Mutating a two-helix minibinder against a citrus pentacotripeptide-repeat region

The target is the pentacotripeptide-repeat region of a PRORP domain-containing protein from Citrus.

Target sequence: MISRQIETLIQLSKTAHHHHQLPALFLKTSLDHNTYIISRFILTSLPISLHFTRSLFNNVMPPLFAYNTLIRAYAKTSCSIESIKLFDEMLKTGLRPDNLTYPFVVKASDQCLLIGVGGSVHSLIFKVGLHSDKYIGNTLLRMYAACKEIDFAKALFDEMPE

Starting binder sequence: MTREERYIQYGKDAVEETEEKYLFYKNEFEDKYSKGLLSEKEILYYEYLVGSRKDMWEDAKEQYQELLEENQ

All structures and binding effects described here are computed predictions, and none has been measured.

The first step, S52N+D59E, is predicted to be deleterious. The binder's Ser52 hydrogen-bonds to the target's Arg72, whereas Asn52 only rests against it. Glu59 keeps the salt bridge to the target's Lys107 but loses the hydrogen bond to Tyr135, perhaps because it is one carbon longer than aspartate. Either loss could matter, and the starting design remains the baseline.

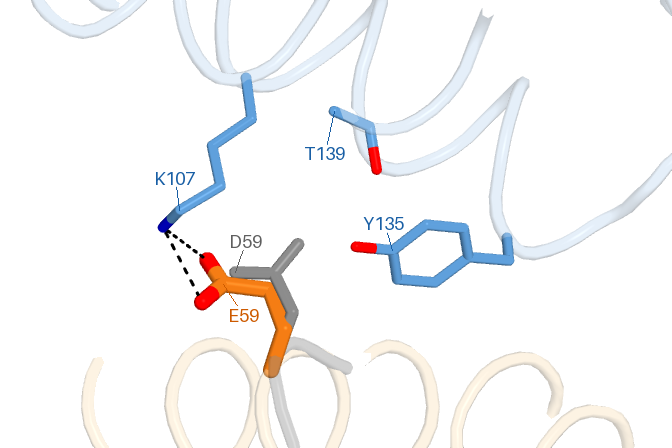
D59E beside the target's Lys107, Tyr135 and Thr139, with the old side chain gray, the new one orange and target residues blue. The close-ups each come from a single predicted structure, whose polar contacts are dashed; a bond that most other predictions lack is treated as absent in the text.

R3K+K41R is predicted to be neutral. Lys3 preserves the salt bridge to the target's Asp158, though it gives up arginine's contact with Phe157, and Arg41 lies against the target's Tyr36 as lysine does. Both positions seem to accept either long, positive side chain. The baseline is unchanged.

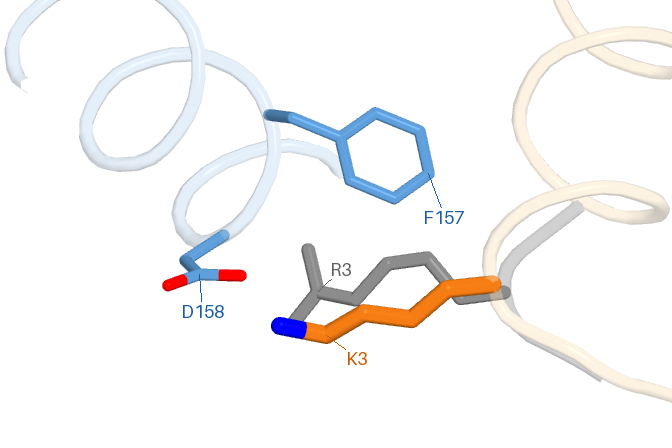
R3K with the target's Phe157 and Asp158.

With Y7W+A14W, the modelled interface deteriorates sharply. Trp7 retains the target's Leu141 and Phe157 and also reaches Ala145 and Ala153. Trp14 moves from the target's Lys134 to Tyr135 and Asn138, while the binder's Asp13 loses its salt bridge to Lys134. Two bulky rings may disturb the seating of the first helix, despite touching more of the target.

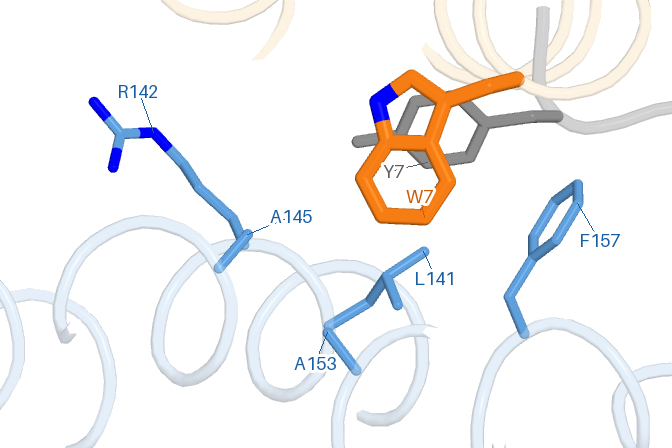
Y7W among the target's Leu141, Arg142, Ala145, Ala153 and Phe157.

I43M+N71Y is superior by the score and becomes the baseline. Neither position touches the target steadily, before or after. Elsewhere, the binder's Tyr10 gains contact with the target's Phe157, the backbone of binder Gly51 hydrogen-bonds to target Arg72, and binder Glu70 loses its salt bridge to target Arg142. These shifts do not clearly explain the gain.

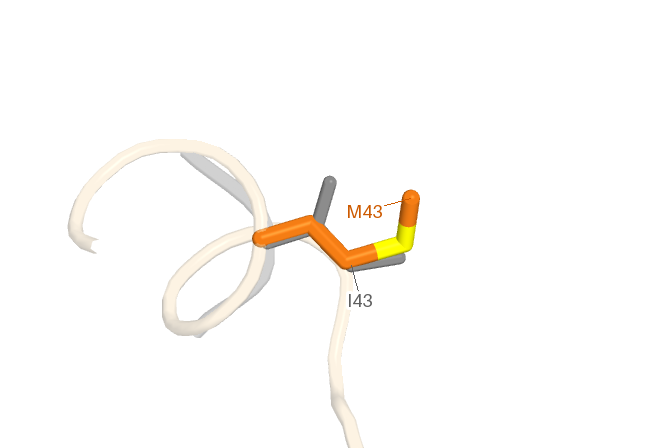
I43M, with no target residue close enough to be drawn.

The next step, A14W+S52Y, is inferior by the score. Trp14 spreads over the target's Lys134, Tyr135 and Asn138, but the binder's Tyr10 and Asp13 no longer nestle against Lys134. Tyr52 reaches the target's Phe104 and forfeits serine's hydrogen bond to Arg72. One or both sites may be better served by a small residue.

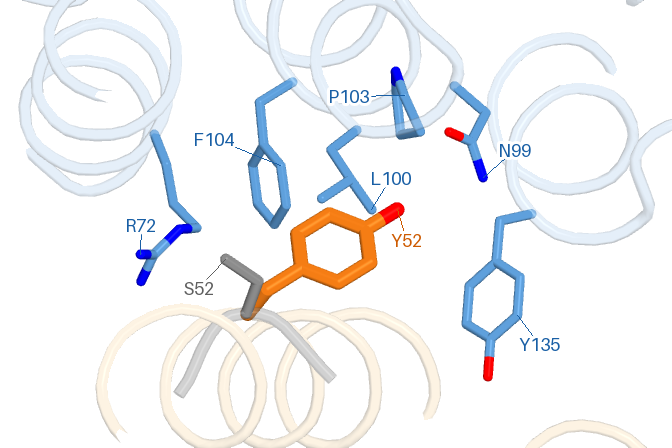
S52Y near the target's Arg72, Leu100, Phe104 and Tyr135.

Under Y7F+E66F, the modelled interface deteriorates. Phe7 meets the target's Leu141 and Phe157 just as tyrosine does. Phe66 rests against the target's Arg142 but cannot form glutamate's salt bridge with it. That missing charge pair is the more visible cost, although the missing hydroxyl at position 7 may also count.

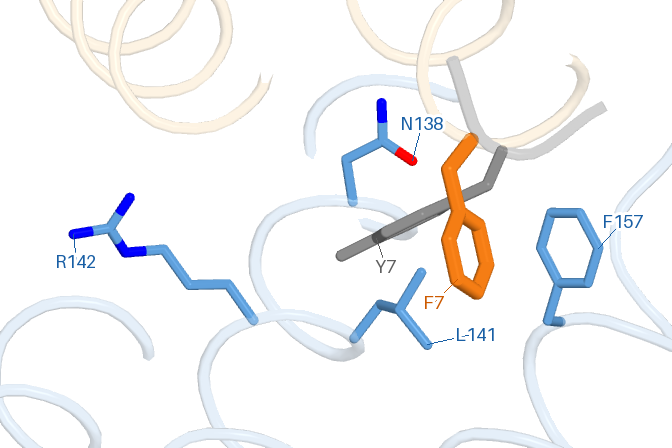
Y7F with the target's Asn138, Leu141, Arg142 and Phe157.

S52D+A60L is predicted to be strongly deleterious. Asp52 forms a salt bridge with the target's Arg72 and a hydrogen bond with Thr69, but leaves Leu100. Leu60 adds the target's Asn138 to alanine's contact with Tyr135. Meanwhile, the binder's Tyr48 loses its hydrogen bond to target Asn68, and binder Thr18 parts from Tyr135. The new contacts appear to come at the expense of the surrounding fit.

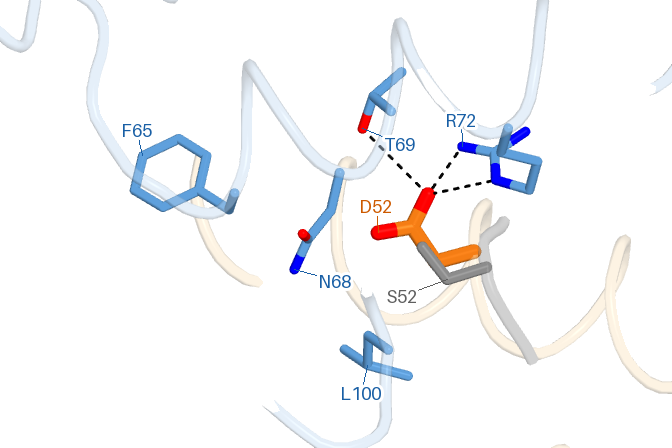
S52D near the target's Asn68, Thr69, Arg72 and Leu100.

E17Q+E47Q leaves the modelled interface about as good as before, and the baseline stands. Gln17 replaces a repulsion from the target's Asp133 with a hydrogen bond, but loses its contacts with Lys134, and the binder's Lys21 no longer pairs with Asp133. Gln47 gives up a salt bridge to the target's Arg40. Gains and losses may cancel, or these charges may contribute little.

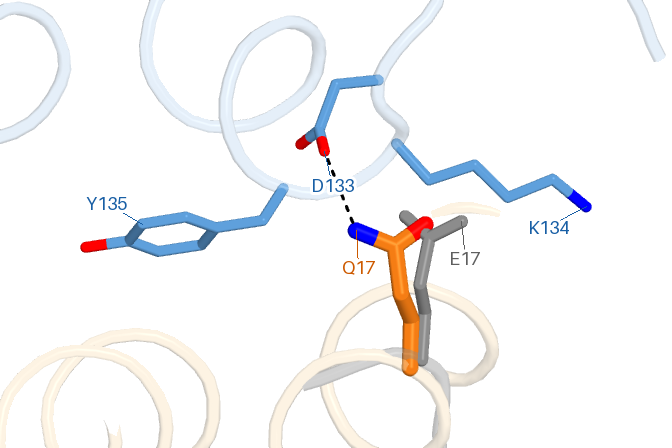
E17Q beside the target's Asp133, Lys134 and Tyr135.

D13P+E66K is predicted to be deleterious. Pro13 still touches the target's Lys134, but proline lacks the backbone NH that a helix normally needs. Lys66 loses the salt bridge to the target's Arg142 and brings a like charge to that area. Both replacements of Glu66 accompany a setback, which suggests, without isolating it, that the acid is useful.

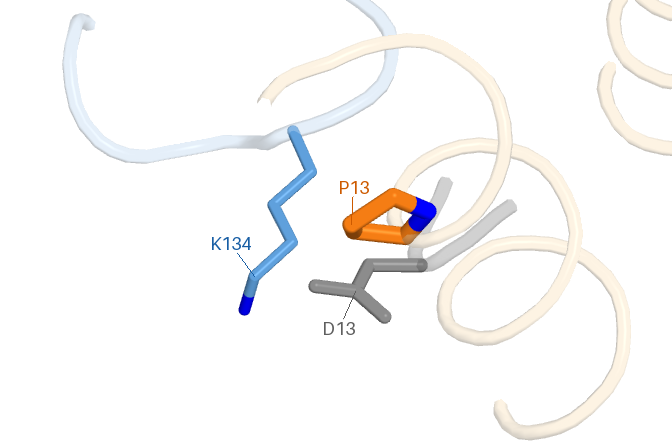
D13P next to the target's Lys134.

K21L+Y48F scores as inferior to the baseline. Leu21 cannot maintain lysine's salt bridge to the target's Asp133. Phe48, lacking a hydroxyl, loses the hydrogen bond to the target's Asn68. It stays by Phe65 but trades Asn68 and Leu100 for Ser39, Leu43 and Thr69, so the hydroxyl plausibly holds the ring in position.

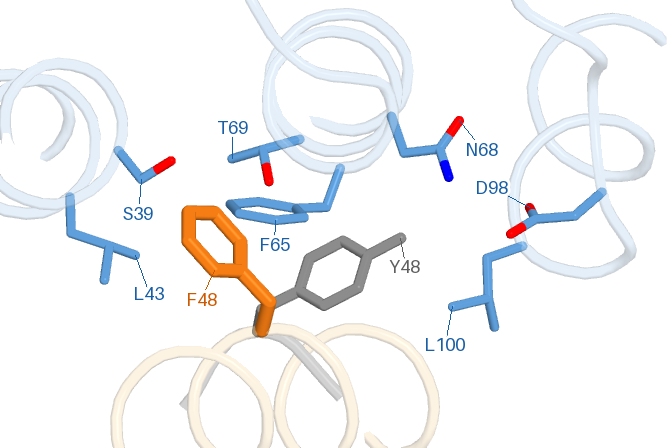
Y48F among the target's Ser39, Leu43, Phe65, Asn68, Thr69 and Leu100.

With G11A+R53H, the modelled interface improves, and both mutations enter the baseline. Ala11, like glycine, only grazes the target's Asn138, but alanine generally favors a helix more. His53 settles against the target's Leu100, which arginine merely brushes. The binder's Tyr7 now hydrogen-bonds to target Asn138, and its Ala14 and Gln63 both meet target Tyr135. A steadier helix, a closer fit or both could be responsible.

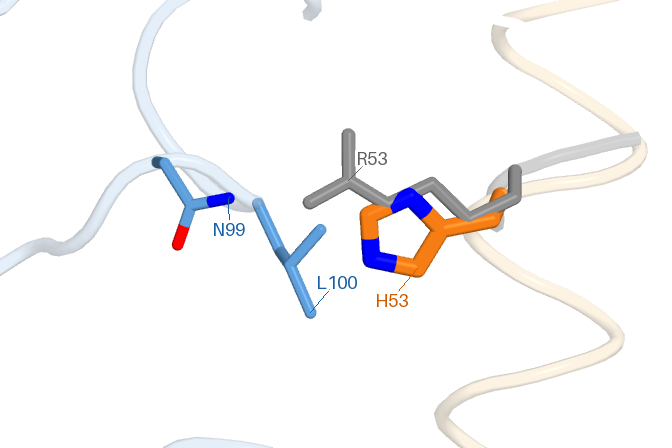
R53H with the target's Asn99 and Leu100.

R3H+E17G is predicted to be deleterious. The binder's Arg3 lies along the target's Lys154 and Phe157 and pairs with Asp158, whereas the shorter, mostly uncharged His3 only skims Phe157. Gly17 loses contact with the target's Lys134 and may loosen the helix. Binder Tyr7 also loses its hydrogen bond to Asn138.

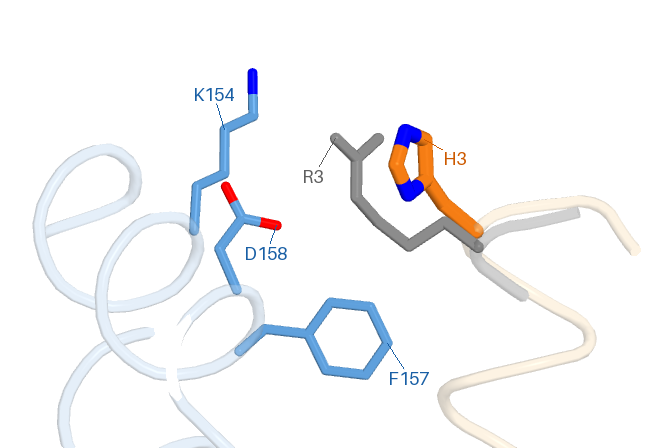
R3H with the target's Lys154, Phe157 and Asp158.

The modelled interface deteriorates with D13E+D59N. Glu13 keeps the salt bridge to the target's Lys134 but no longer fits snugly against it. Asn59 retains the hydrogen bond to the target's Tyr135 and loses the salt bridge to Lys107. Together with Glu59 earlier, this suggests that aspartate suits the site by making both bonds at once.

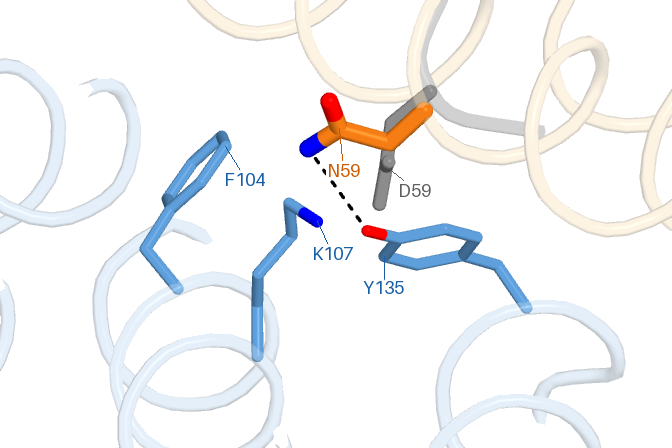
D59N near the target's Phe104, Lys107 and Tyr135.

R3V+L49F is far inferior by the score. Val3 loses the target's Lys154 and Asp158 and scarcely reaches Phe157. The binder's Arg6 also lets go of Asp158, and its Tyr7 loses both Phe157 and the hydrogen bond to Asn138. Phe49 makes firmer contact with the target's Leu100 than leucine does, but that apparently cannot offset the losses along the first helix.

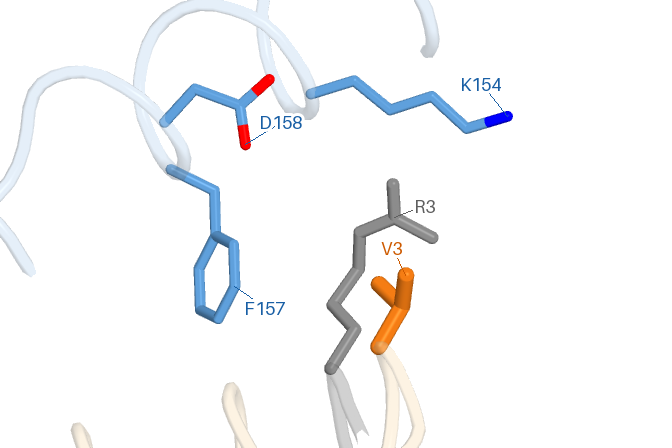
R3V with the target's Lys154, Phe157 and Asp158.

L44I+M56I is predicted to be beneficial and is carried into the baseline. Leu44 touches the target's Tyr36, Ser39, Arg40, Leu43 and Phe65, while Ile44 keeps only Arg40. Ile56 retains the target's Phe104 and Tyr135 but drops methionine's contact with Leu100. Isoleucine is less flexible than methionine and may cost less to hold in place, but the contacts themselves do not explain the gain.

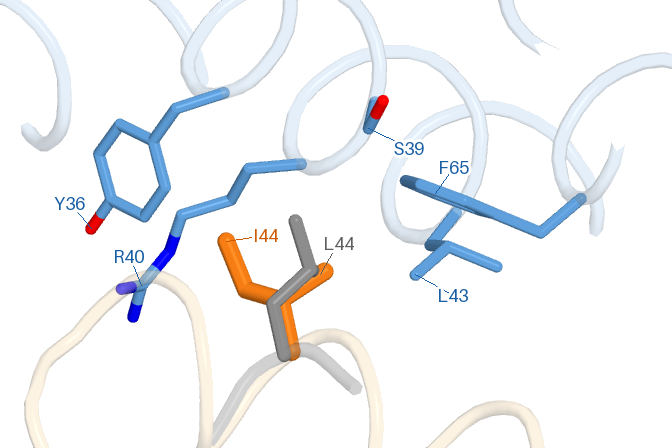
L44I near the target's Tyr36, Ser39, Arg40, Leu43 and Phe65.

Y7V+E40M makes the modelled interface deteriorate markedly. Val7 still touches the target's Phe157 but loses Asn138, including the hydrogen bond, and the binder's Arg6 loses its salt bridge to target Asp158. Met40 comes to rest on the target's Tyr36, whereas glutamate only grazes Ser3. Valine is probably too short to do tyrosine's job.

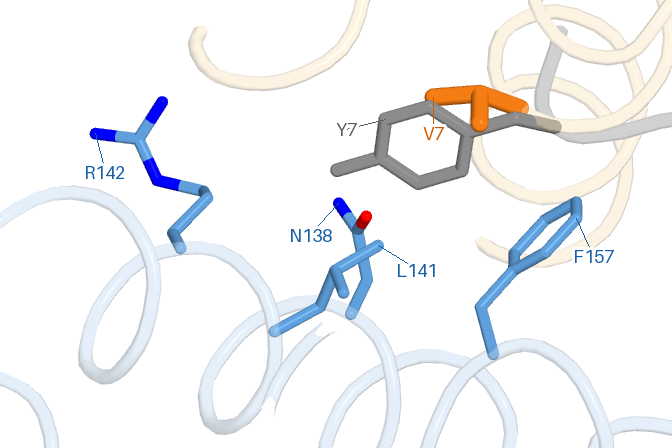
Y7V with the target's Asn138, Leu141, Arg142 and Phe157.

For Y7F+Y48F, the predicted effect is strongly deleterious. Phe7 keeps the target's Phe157 and gains Leu141, but loses the hydrogen bond to Asn138. Phe48 loses its hydrogen bond to the target's Asn68 and again shifts toward Ser39, Leu43 and Thr69. Only two hydroxyl groups are removed, so at least one appears to matter a great deal.

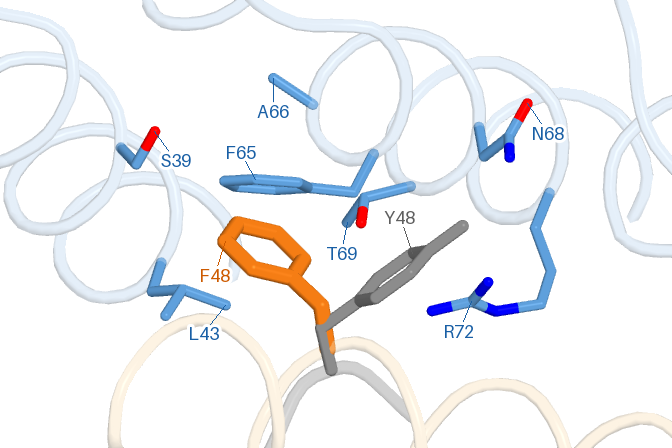
Y48F among the target's Ser39, Leu43, Phe65, Asn68, Thr69 and Arg72.

Y10F+D13E falls far below the baseline by the score. Phe10 touches the same target residues as tyrosine: Lys134, Asn138, Phe157 and Met160. Glu13 stays against Lys134 but this time loses the salt bridge. The binder's Tyr7 also separates from Asn138, and its Gln63 from target Tyr135. These indirect losses may help explain why two conservative mutations cost so much.

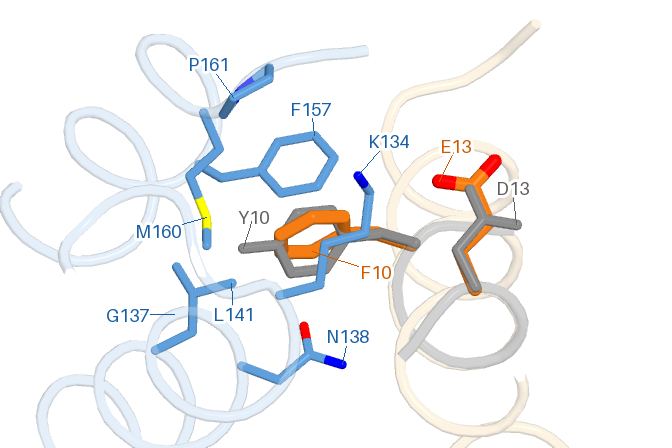
Y10F and D13E near the target's Lys134, Asn138, Phe157 and Met160.

Y7L+D59N is predicted to be deleterious. Leu7 offers hydrophobic contact to the target's Leu141 and Phe157 but cannot hydrogen-bond to Asn138. Asn59 again keeps its bond to the target's Tyr135 without the salt bridge to Lys107. Each mutation removes a polar interaction, and their costs cannot be separated.

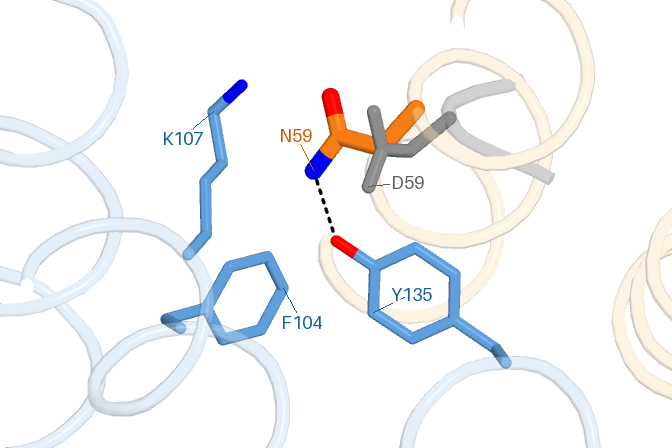
D59N beside the target's Phe104, Lys107 and Tyr135.

The best design carries I43M+N71Y, G11A+R53H and L44I+M56I. It is far superior to the start by the score, and its interface is predicted with confidence.

Final binder sequence: MTREERYIQYAKDAVEETEEKYLFYKNEFEDKYSKGLLSEKEMIYYEYLVGSHKDIWEDAKEQYQELLEEYQ

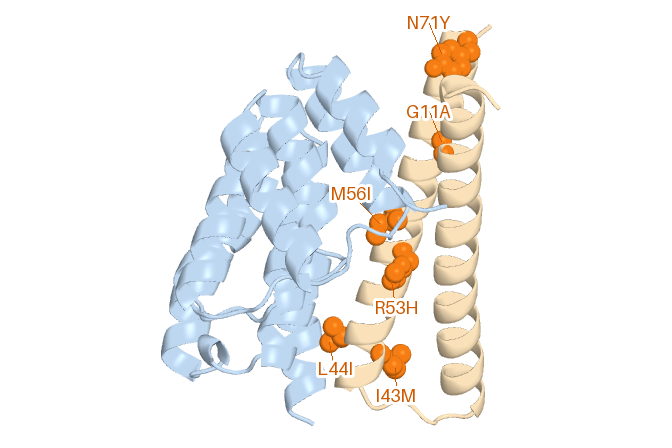
The final complex, with the target pale blue, the binder pale orange and side chains that differ from the start shown as orange spheres.

Because every step pairs two mutations, the preferences at individual positions are inferences. On the binder's first helix, the predictions favor a long, positive residue at position 3 for the target's Asp158, supported by Arg6. They favor tyrosines at 7 and 10 against the target's Asn138 and Phe157, and aspartate at 13 for its Lys134. Alanine suits positions 11 and 14.

On the second helix, the predictions favor binder Tyr48 bonded to target Asn68, the small Ser52 bonded to Arg72, and His53 against Leu100. Isoleucines suit binder positions 44 and 56, the latter against the target's Phe104 and Tyr135. Acids answer the target's positive charges: binder Asp55 pairs with Arg72 and Lys76, Asp59 with Lys107, and Glu66 with Arg142. Binder Gln63 hydrogen-bonds to target Asn138 and Thr139, although neither it nor Asp55 is tested by mutation.

The predictions disfavor replacing the tyrosines at 7, 10 and 48, adding bulk at 14, 52 or 60, removing the charges at 3, 59 or 66, and placing proline or glycine within the first helix. Overall, they favor modest changes that preserve the central hydrogen bonds and salt bridges over larger side chains that simply touch more of the target.